Biochemist: This site poses a mixed problem. The target shows a greasy patch beside positively charged side chains, and next to it the open edge of a strand whose backbone still wants hydrogen-bonding partners. A binder has to bury oil, respect charge and pair with the backbone, all at once. The target is an HPr-rel-A system PqqD family peptide chaperone from unclassified Sphingobium, and the chain used may be one domain of it.

Target sequence: MTVPTRYRAAPATDLIVRALDDITLIYHRPSSQTHMVASPVPEILDALRTTPLTAPLPEREGPGVGSERSEPPAHATQTPAQILTTLSTHFDLGDPATARPVIAAHLEEMVALGLIHRA

Starting binder, a 92-residue minibinder: PRKYNLDLTRRQRERFVEFLAPVMEDMIRRRYAGDSREARRQLREFRREFRRNKRDWVDNFYDRLDDFFEAYGMRLVGAARGYNGSSRLRPR

Folding the sequences together gives this model.
């Protein structure tokens, strides 16, 4: 009750993502729905999936797939403050006091679409 | 019923149609889970049809793509709002 809301990305195996310039398509396998989204939704999803941990090293020679995309615990949950900090590192969100409620609203919309979950 | 109101450029329609291939392949693999021989056959048929019809689907995007989505149980949900009136965040 006094614990801040935490969010986690849907498992990577649940989504197929493709950017189309300023719009991104996200196919959500469990619902068979395809969403067309704009910023900041793709960036929020990336922040939740890419925890501060190192991005996968490229050139491991065609990752044969079936590799360990199973590190859900590594980016299991984050608070809106953590997400905002990550986004602000890479993007100009303007005044933080204004950005916070906007980002929080997007998080709840993403929950409604199944792209992220409350923990 | 029109579930979305899009004004996509031709380039965006091409990329959208390219996006469909992995989505449809995933749905085929799930539909025929447990029967890898049939899944493989259906994947080959889909890939052939996709390559032969891709241009037509781009040219007749809304007519073909929407029916295609419905035929496979895939739904396209309308566009989300941008951030502060912009569809892209500005990098630092």
């Amino acid at each position: 009750m006094t614990v801040p809301t935490r969010y986690r990305a849907a498992p990577a195996t649940d989504l197929i993502v493709r950017a189309l310039d300023d719009i991104t398509l996200i196919y959500h396998r469990p619902s068979s729905q395809t969403h067309m989204v704009a910023s900041p939704v793709p960036e929020i999803l990336d922040a939740l999936r890419t925890t501060p941990l190192t991005a996968p090293l490229p050139e491991r020679e065609g990752p044969g797939v079936g590799s360990e995309r199973s590190e859900p615990p590594a980016h299991a949950t984050q608070t809106p403050a953590q997400i905002l900090t990550t986004l602000s590192t890479h993007f100009d969100l303007g005044d933080p006091a204004t950005a916070r409620p906007v980002i929080a609203a997007h998080l709840e919309e993403m929950v409604a679409l199944g792209l992220i979950h409350r923990a | 019923p029109r579930k979305y109101n899009l004004d996509l450029t031709r380039r965006q329609r091409e990329r959208f149609v390219e996006f469909l291939a992995p989505v449809m392949e995933d749905m085929i693999r799930r539909r025929y889970a447990g029967d890898s021989r049939e899944a493989r056959r259906q994947l080959r048929e889909f890939r052939r049809e996709f390559r032969r019809n891709k241009r037509d689907w781009v040219d007749n995007f809304y007519d073909r793509l929407d029916d295609f989505f419905e035929a496979y149980g895939m739904r396209l949900v309308g566009a989300a709002r941008g951030y502060n009136g912009s569809s892209r965040l500005r990098p630092r």

Structural biologist: One caution applies throughout: the structures are computed models, and each change in binding is a prediction, not a measurement. In the starting model, helix 1 of the binder lies over the target's I16, L20, L25 and Y27, near the charged R18 and R29. A binder strand pairs with the target backbone around T34 and M36, and the binder's C-terminal tail runs past the target's P40, F91 and L93.

Biochemist: Take helix 1 first. What does F to T at position 19 do?

Structural biologist: The modelled interaction gets much weaker, so the template stays as it is. The binder's F19 packs on the target's I16, R18, L25, Y27 and T34. With T19, the model no longer places the binder reliably, so there are no new contacts to read. A likely reason is size: threonine is too small and too polar to replace a large aromatic ring among those side chains.

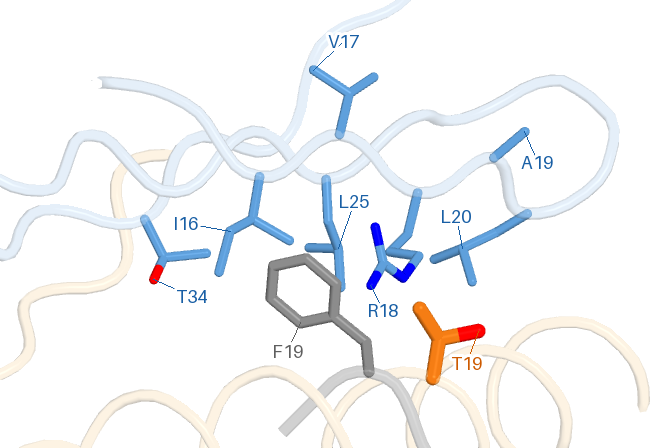
F to T at binder position 19, with the old side chain in gray, the new one in orange and target residues including I16, R18, L20, L25 and T34 in blue. Here and below, any dashes link polar atoms that lie close in one sampled model; only those that persist from model to model count as bonds in the text.

Biochemist: The next design pairs two distant edits: R to F at position 30, in helix 1, and R to W at position 92, at the end of the tail. How does it fare?

Structural biologist: Much weaker again in the model, and the template is kept. The binder's R30 hydrogen-bonds to the backbone of the target's R29, although the two carry like charge. R92 hydrogen-bonds to the backbone of S88 and F91, packs on S88, H90 and F91, and pairs backbone to backbone with H90. The variant has no dependable placement, so its contacts can't be compared. Both edits trade a charged side chain for a bulky aromatic one, but nothing here says which does the harm.

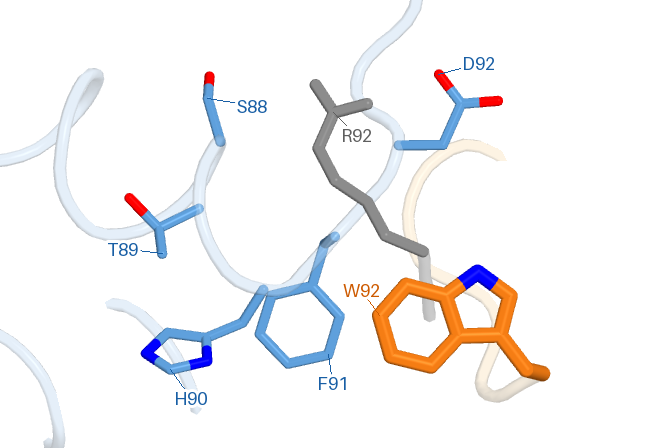
R to W at binder position 92, laid onto the earlier design's pose, with the target's S88, T89, H90, F91 and D92.

Biochemist: Position 30 again, now R to Q, together with P to R at position 91 in the tail?

Structural biologist: The modelled interaction gets stronger, and this design becomes the template. Q30 hydrogen-bonds to the target's Y27, where R30 had sat close to the like-charged R29. Easing that repulsion may help. R91, like P91 before it, only skims the target's H90 and F91. Elsewhere the binder's Y72, G73 and R75 gain backbone hydrogen bonds to the target's T34 or M36, while Y83 loses its contacts with P40 and the backbone of L93. The edits came together, so the credit stays shared.

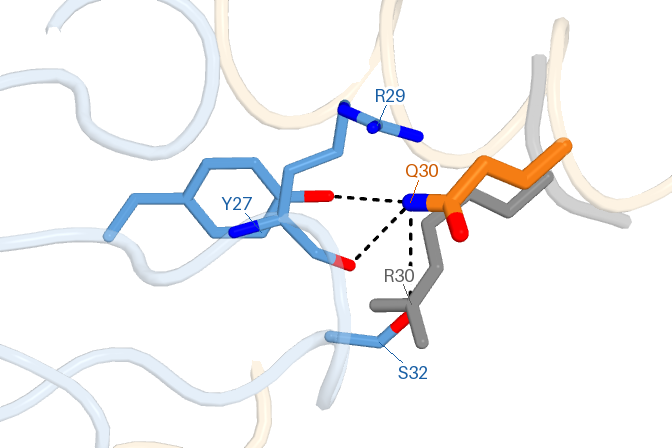
R to Q at binder position 30, with the old binder laid onto the new pose and the target's Y27, R29 and S32.

Biochemist: So Q30 and R91 are carried forward. On that template, what about F to Y at position 19 with L to M at position 89, a tail residue?

Structural biologist: The prediction is a much weaker interaction, and the template stands. Y19 still packs on the target's R18, L25, Y27 and T34, and adds hydrogen bonds to T34 and to the backbone of Y27, but it loses I16. M89 keeps the packing L89 had on P40, E43, F91 and L93. Binder Q30 also loses its hydrogen bond to the target's Y27. The polar hydroxyl may sit poorly in a greasy setting, though the design doesn't separate Y19 from M89.

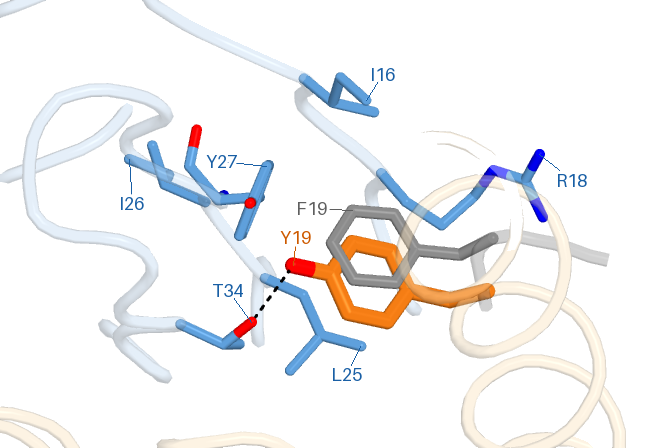
F to Y at binder position 19, with target residues including I16, R18, L25, Y27 and T34.

Biochemist: Now a single edit in the loop after the pairing strand: A to P at position 80.

Structural biologist: The modelled interaction gets weaker, so A80 remains. A80 packs on the target's V37; P80 packs on M36 instead. Y83 regains contacts with S39, P40 and L93, but Y72 and G73 lose their backbone hydrogen bonds to T34. That lost pairing may outweigh the gains, perhaps because the larger proline is harder to fit than alanine.

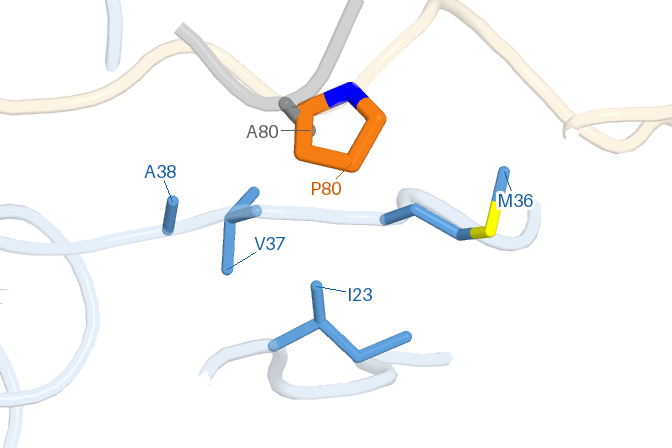
A to P at binder position 80, with the target's I23, M36, V37 and A38.

Biochemist: Back on helix 1, how about D to L at position 26?

Structural biologist: Weaker, by the prediction, and D26 stays in the template. The acid hydrogen-bonds to the target's Y27 and packs on Y27 and R29. L26 keeps the packing but not the hydrogen bond. It also brings no negative charge to face the positive R29, which is a reasonable guess at the cost.

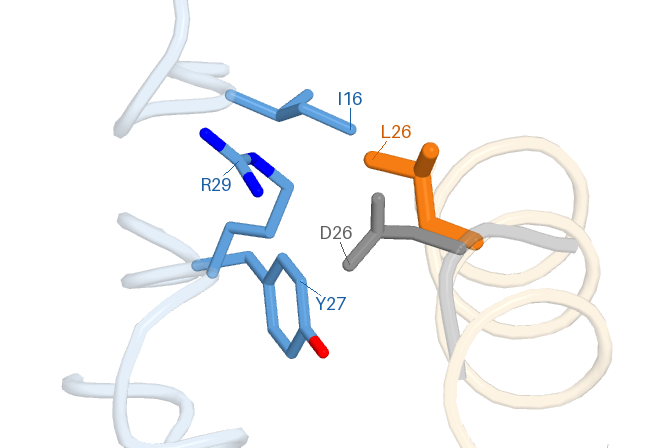
D to L at binder position 26, with the target's I16, Y27 and R29.

Biochemist: Then two loop edits at once: A to R at position 80 and L to P at position 89.

Structural biologist: This design is predicted to bind much more weakly, and the template doesn't change. R80 finds no lasting contact with the target, where A80 had packed on V37. P89 keeps only L93 from the set that L89 covers, losing P40, E43 and F91. Some contacts of the binder's L76 and V77 with Q33 and T34 appear, but they don't rescue the design. Lost greasy contact is a plausible cause, with the share of each edit unknown.

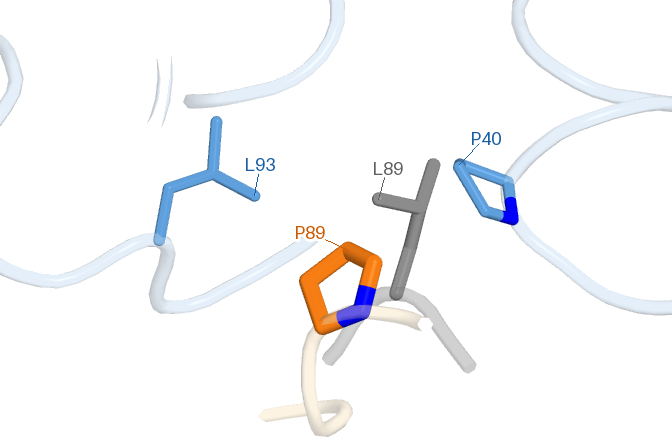
L to P at binder position 89, with the old binder laid onto the new pose and the target's P40 and L93.

Biochemist: Two neighbours in the tail now: R to L at position 91 and R to K at position 92.

Structural biologist: The modelled interaction gets weaker, and both arginines stay. Locally that is hard to explain. L91 packs on the target's F91, and K92 keeps H90 and F91 while adding D92, a hydrogen bond to the backbone of S88 and backbone pairing with H90. Away from the edits, though, Y72, G73 and R75 lose backbone hydrogen bonds to T34 or M36. The contacts don't show why tail edits should have that effect.

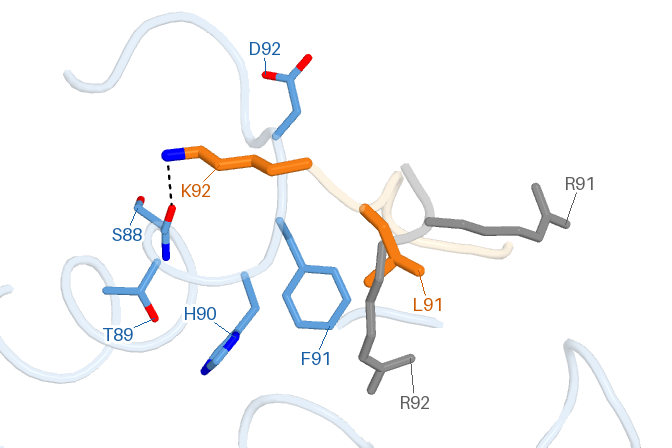
R to L at position 91 and R to K at position 92 of the binder, with the old binder laid onto the new pose and the target's S88, T89, H90, F91 and D92.

Biochemist: What happens with V to I at position 77, beside the pairing strand, plus L to Q at position 89?

Structural biologist: The prediction barely moves, so the template is retained. I77 keeps its backbone pairing with the target's M36 and its packing on V37 and L113, but gives up H35 and E109. Q89 loses the packing on P40, E43 and L93 and just grazes F91 and D92. One might expect a penalty for that, and the contacts don't explain its absence.

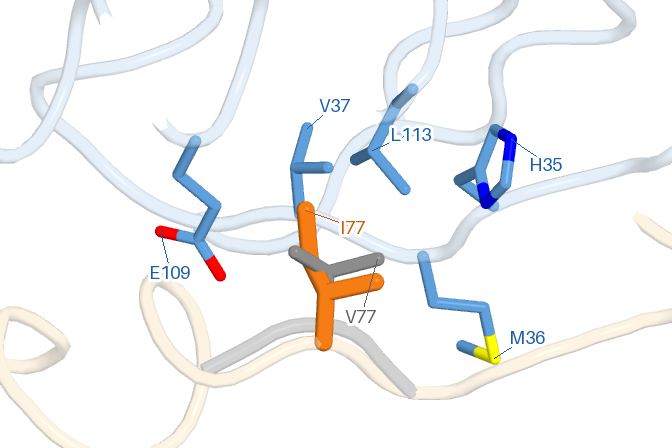
V to I at binder position 77, with the target's H35, M36, V37, E109 and L113.

Biochemist: Consider Q to R at position 30, which restores the starting residue, along with G to I at position 73, in the loop leading into the strand.

Structural biologist: Weaker in the model; Q30 and G73 are kept. R30 hydrogen-bonds to the target's Y27 and S32 and to the backbone of R29, so it isn't short of contacts. Its positive charge is back beside R29, however. I73 loses the backbone pairing with T34 that G73 makes and merely approaches S32. Either change could be responsible.

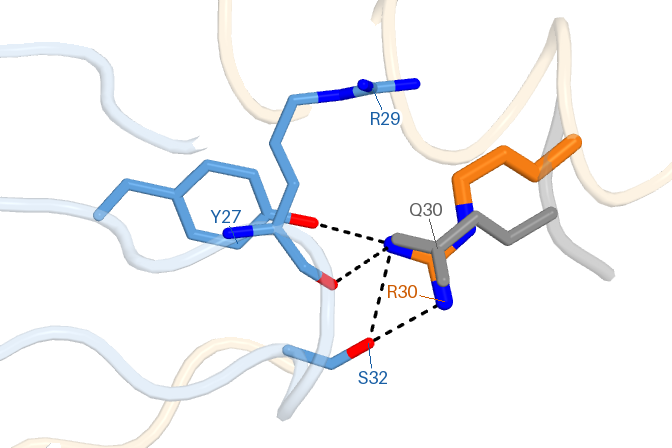
Q to R at binder position 30, with the target's Y27, R29 and S32.

Biochemist: Another pair: G to E at position 73 and A to P at position 80.

Structural biologist: The modelled interaction again gets weaker, and the template holds. E73, too, loses the backbone pairing with the target's T34. P80 packs on M36 and V37, and Q30 loses its hydrogen bond to Y27. P80 alone was already predicted to weaken binding, so this design can't show whether E73 adds to the loss.

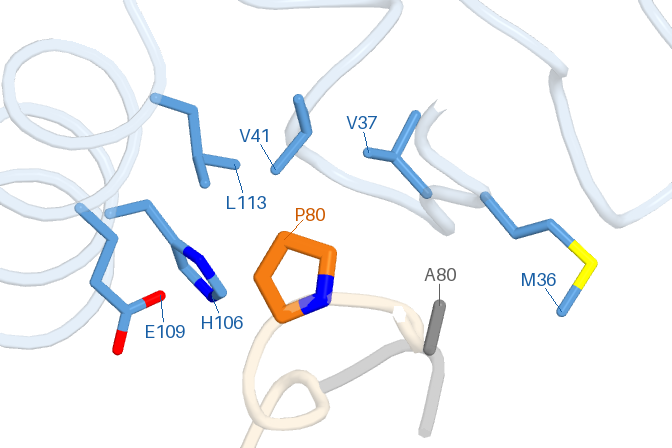
A to P at binder position 80, with the old binder laid onto the new pose and target residues including M36, V37, E109 and L113.

Biochemist: In helix 1, what follows from F to L at position 16?

Structural biologist: A much weaker modelled interaction, so F16 stays. The binder's F16 packs on the target's L20, L25 and M36. L16 holds L25 and M36 but drops L20, and nearby Q12 loses its hydrogen bond to the backbone of L20. Leucine is greasy too, so the likely shortfall is the size and flat aromatic face of the ring.

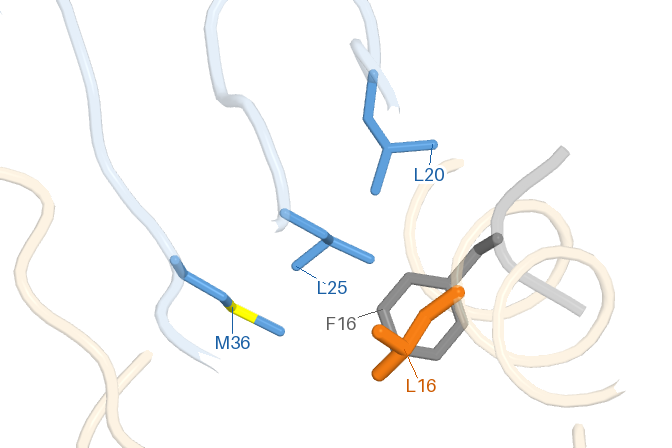
F to L at binder position 16, with the target's L20, L25 and M36.

Biochemist: Next, D to G at position 26 with L to F at position 89.

Structural biologist: Much weaker by prediction, and neither edit is carried forward. G26 has no side chain to reach the target's Y27 or R29. F89 still packs on P40, F91 and L93, adding S39 and losing E43. The whole pose shifts, and Q30, Y72 and G73 lose hydrogen bonds. The missing acid is a fair suspect, but F89 can't be cleared.

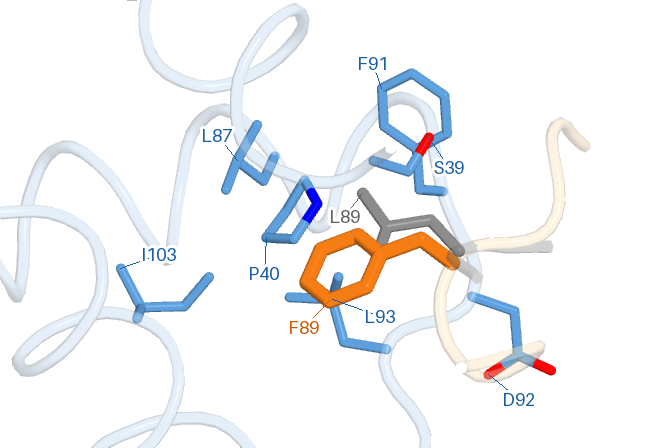
L to F at binder position 89, with target residues including S39, P40, F91, D92 and L93.

Biochemist: And S to R at position 86, in the loop before the tail?

Structural biologist: Essentially no change, so the template keeps S86. That serine makes no steady contact with the target, and R86 comes only loosely near D22. Opposite charges could attract, but the approach is probably too slight to matter.

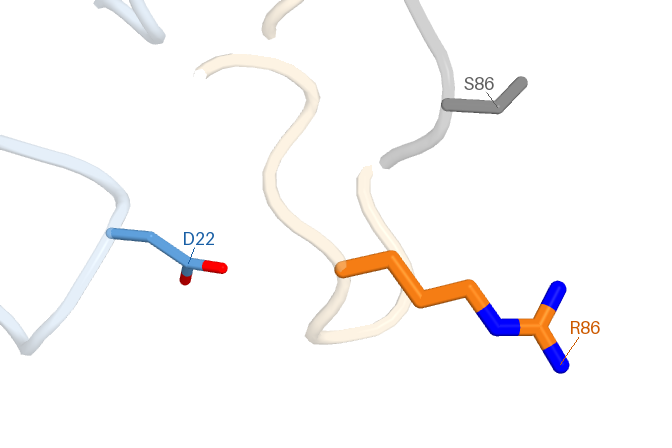
S to R at binder position 86, with the old binder laid onto the new pose and the target's D22.

Biochemist: Helix 2 next: F to H at position 69.

Structural biologist: The modelled interaction gets weaker, and F69 remains. It packs on the target's M36, while H69 touches nothing steadily. Y83 regains P40 and L93, yet D26 and Q30 both lose their hydrogen bonds to Y27. Histidine is more polar than phenylalanine, which may suit it less to a greasy partner such as M36.

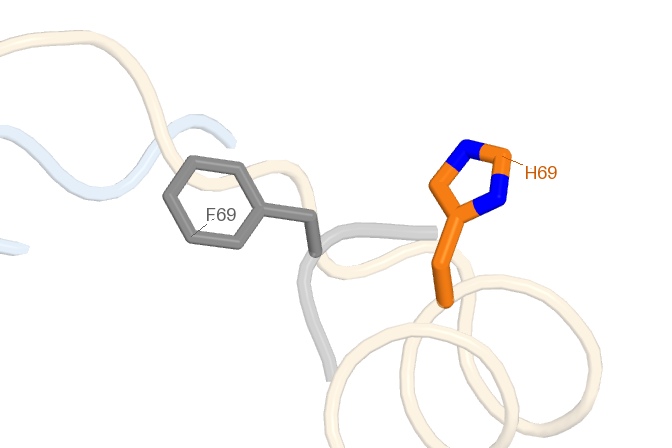
F to H at binder position 69, with the old binder laid onto the new pose and no target residue close enough to be drawn.

Biochemist: Position 92 once more, this time R to G alone.

Structural biologist: Binding is predicted to stay about the same, and R92 is kept. In the template R92 packs on the target's H90 and F91; G92 only brushes H90, F91 and D92. The side chain's contacts there seem to contribute little.

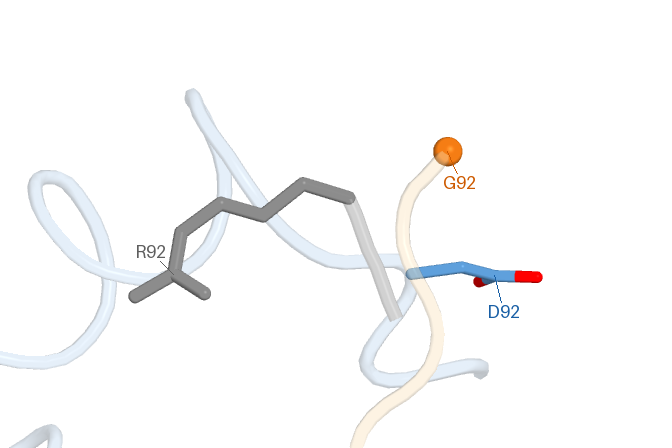
R to G at binder position 92, with the old binder laid onto the new pose and the target's D92.

Biochemist: Position 73 also returns, with G to N as the only edit.

Structural biologist: The modelled interaction gets stronger, and N73 joins Q30 and R91 in the template. N73 keeps the backbone pairing with the target's T34, and its side chain adds a hydrogen bond to the backbone of S32 and packing on Q33. A small, polar, uncharged side chain seems to suit this stretch of strand. As the sole edit, it takes the credit.

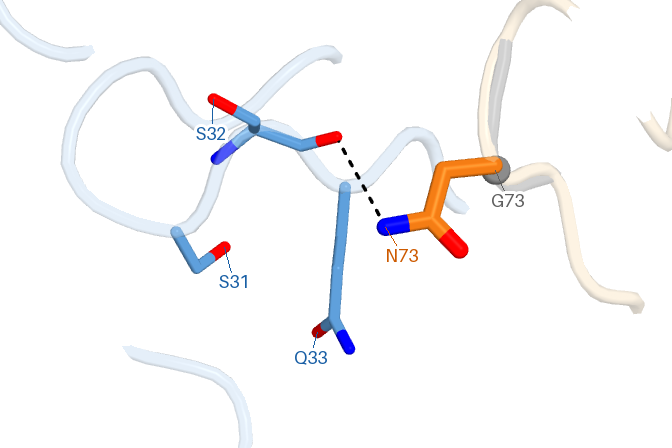
G to N at binder position 73, with the target's S31, S32 and Q33.

Biochemist: On that updated template, what about D to N at position 7, near the start of the chain, with S to R at position 86?

Structural biologist: No real difference is predicted, so the template is unchanged. Neither D7 nor N7 holds a steady contact with the target. S86 gives up a backbone hydrogen bond to D22 when it becomes R86, while S87 gains one to S39. That exchange may roughly balance.

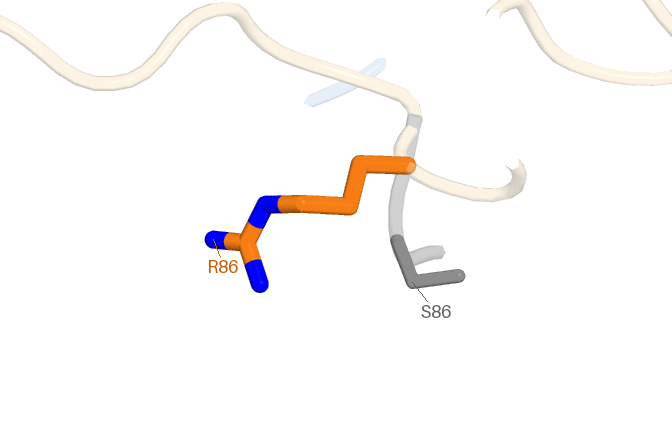
S to R at binder position 86, with the old binder laid onto the new pose and no target residue close enough to be drawn.

Biochemist: Which design stands as the overall best?

Structural biologist: The template with Q30, N73 and R91. Its modelled interaction is far stronger than the starting binder's, and its predicted interface is confident. Whether it really binds is unknown.

Final binder: PRKYNLDLTRRQRERFVEFLAPVMEDMIRQRYAGDSREARRQLREFRREFRRNKRDWVDNFYDRLDDFFEAYNMRLVGAARGYNGSSRLRRR

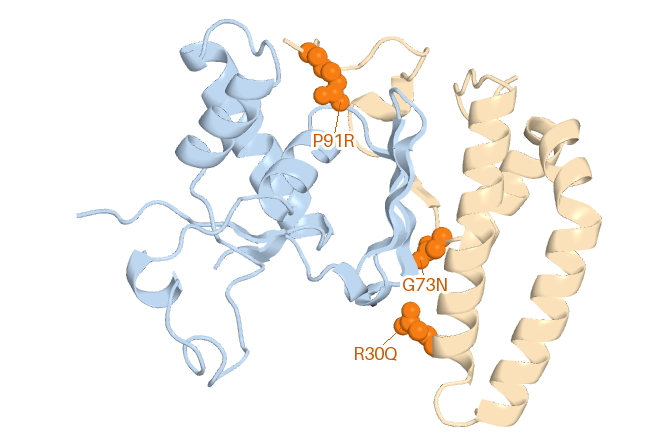
The whole final complex, with the target in pale blue, the binder in pale orange and the side chains that differ from the start as orange spheres.

Biochemist: What, then, does this target want from a binder?

Structural biologist: The predictions favor large aromatic side chains at binder positions 16 and 19, set against the target's L20, L25 and Y27, and a phenylalanine at 69 near M36. Leucine at 16, threonine at 19 and histidine at 69 all weaken the model. Tyrosine at 19 also appears in a weaker design, but alongside M89.

Biochemist: And around the charges?

Structural biologist: Keep an acid at 26, facing the target's R29 and Y27. At 30, a neutral polar glutamine looks better than arginine beside R29, though every edit there came with another. At 73, asparagine is favored because it keeps the pairing with T34 and reaches S32. Isoleucine and glutamate lose that pairing, in designs that carried second edits.

Biochemist: Which positions call for restraint?

Structural biologist: Keep 80 small, since proline alone weakens the model there. Protect the backbone pairing of R75 and V77 with the target's T34 and M36. Leucine at 89 covers P40, F91 and L93, but its importance is unsettled: proline, methionine and phenylalanine appear in much weaker designs, glutamine in an unchanged one, always with a second edit. The effect of R91 is likewise unisolated. Position 86 tolerates arginine and 92 tolerates glycine, so neither side chain seems to carry the interface.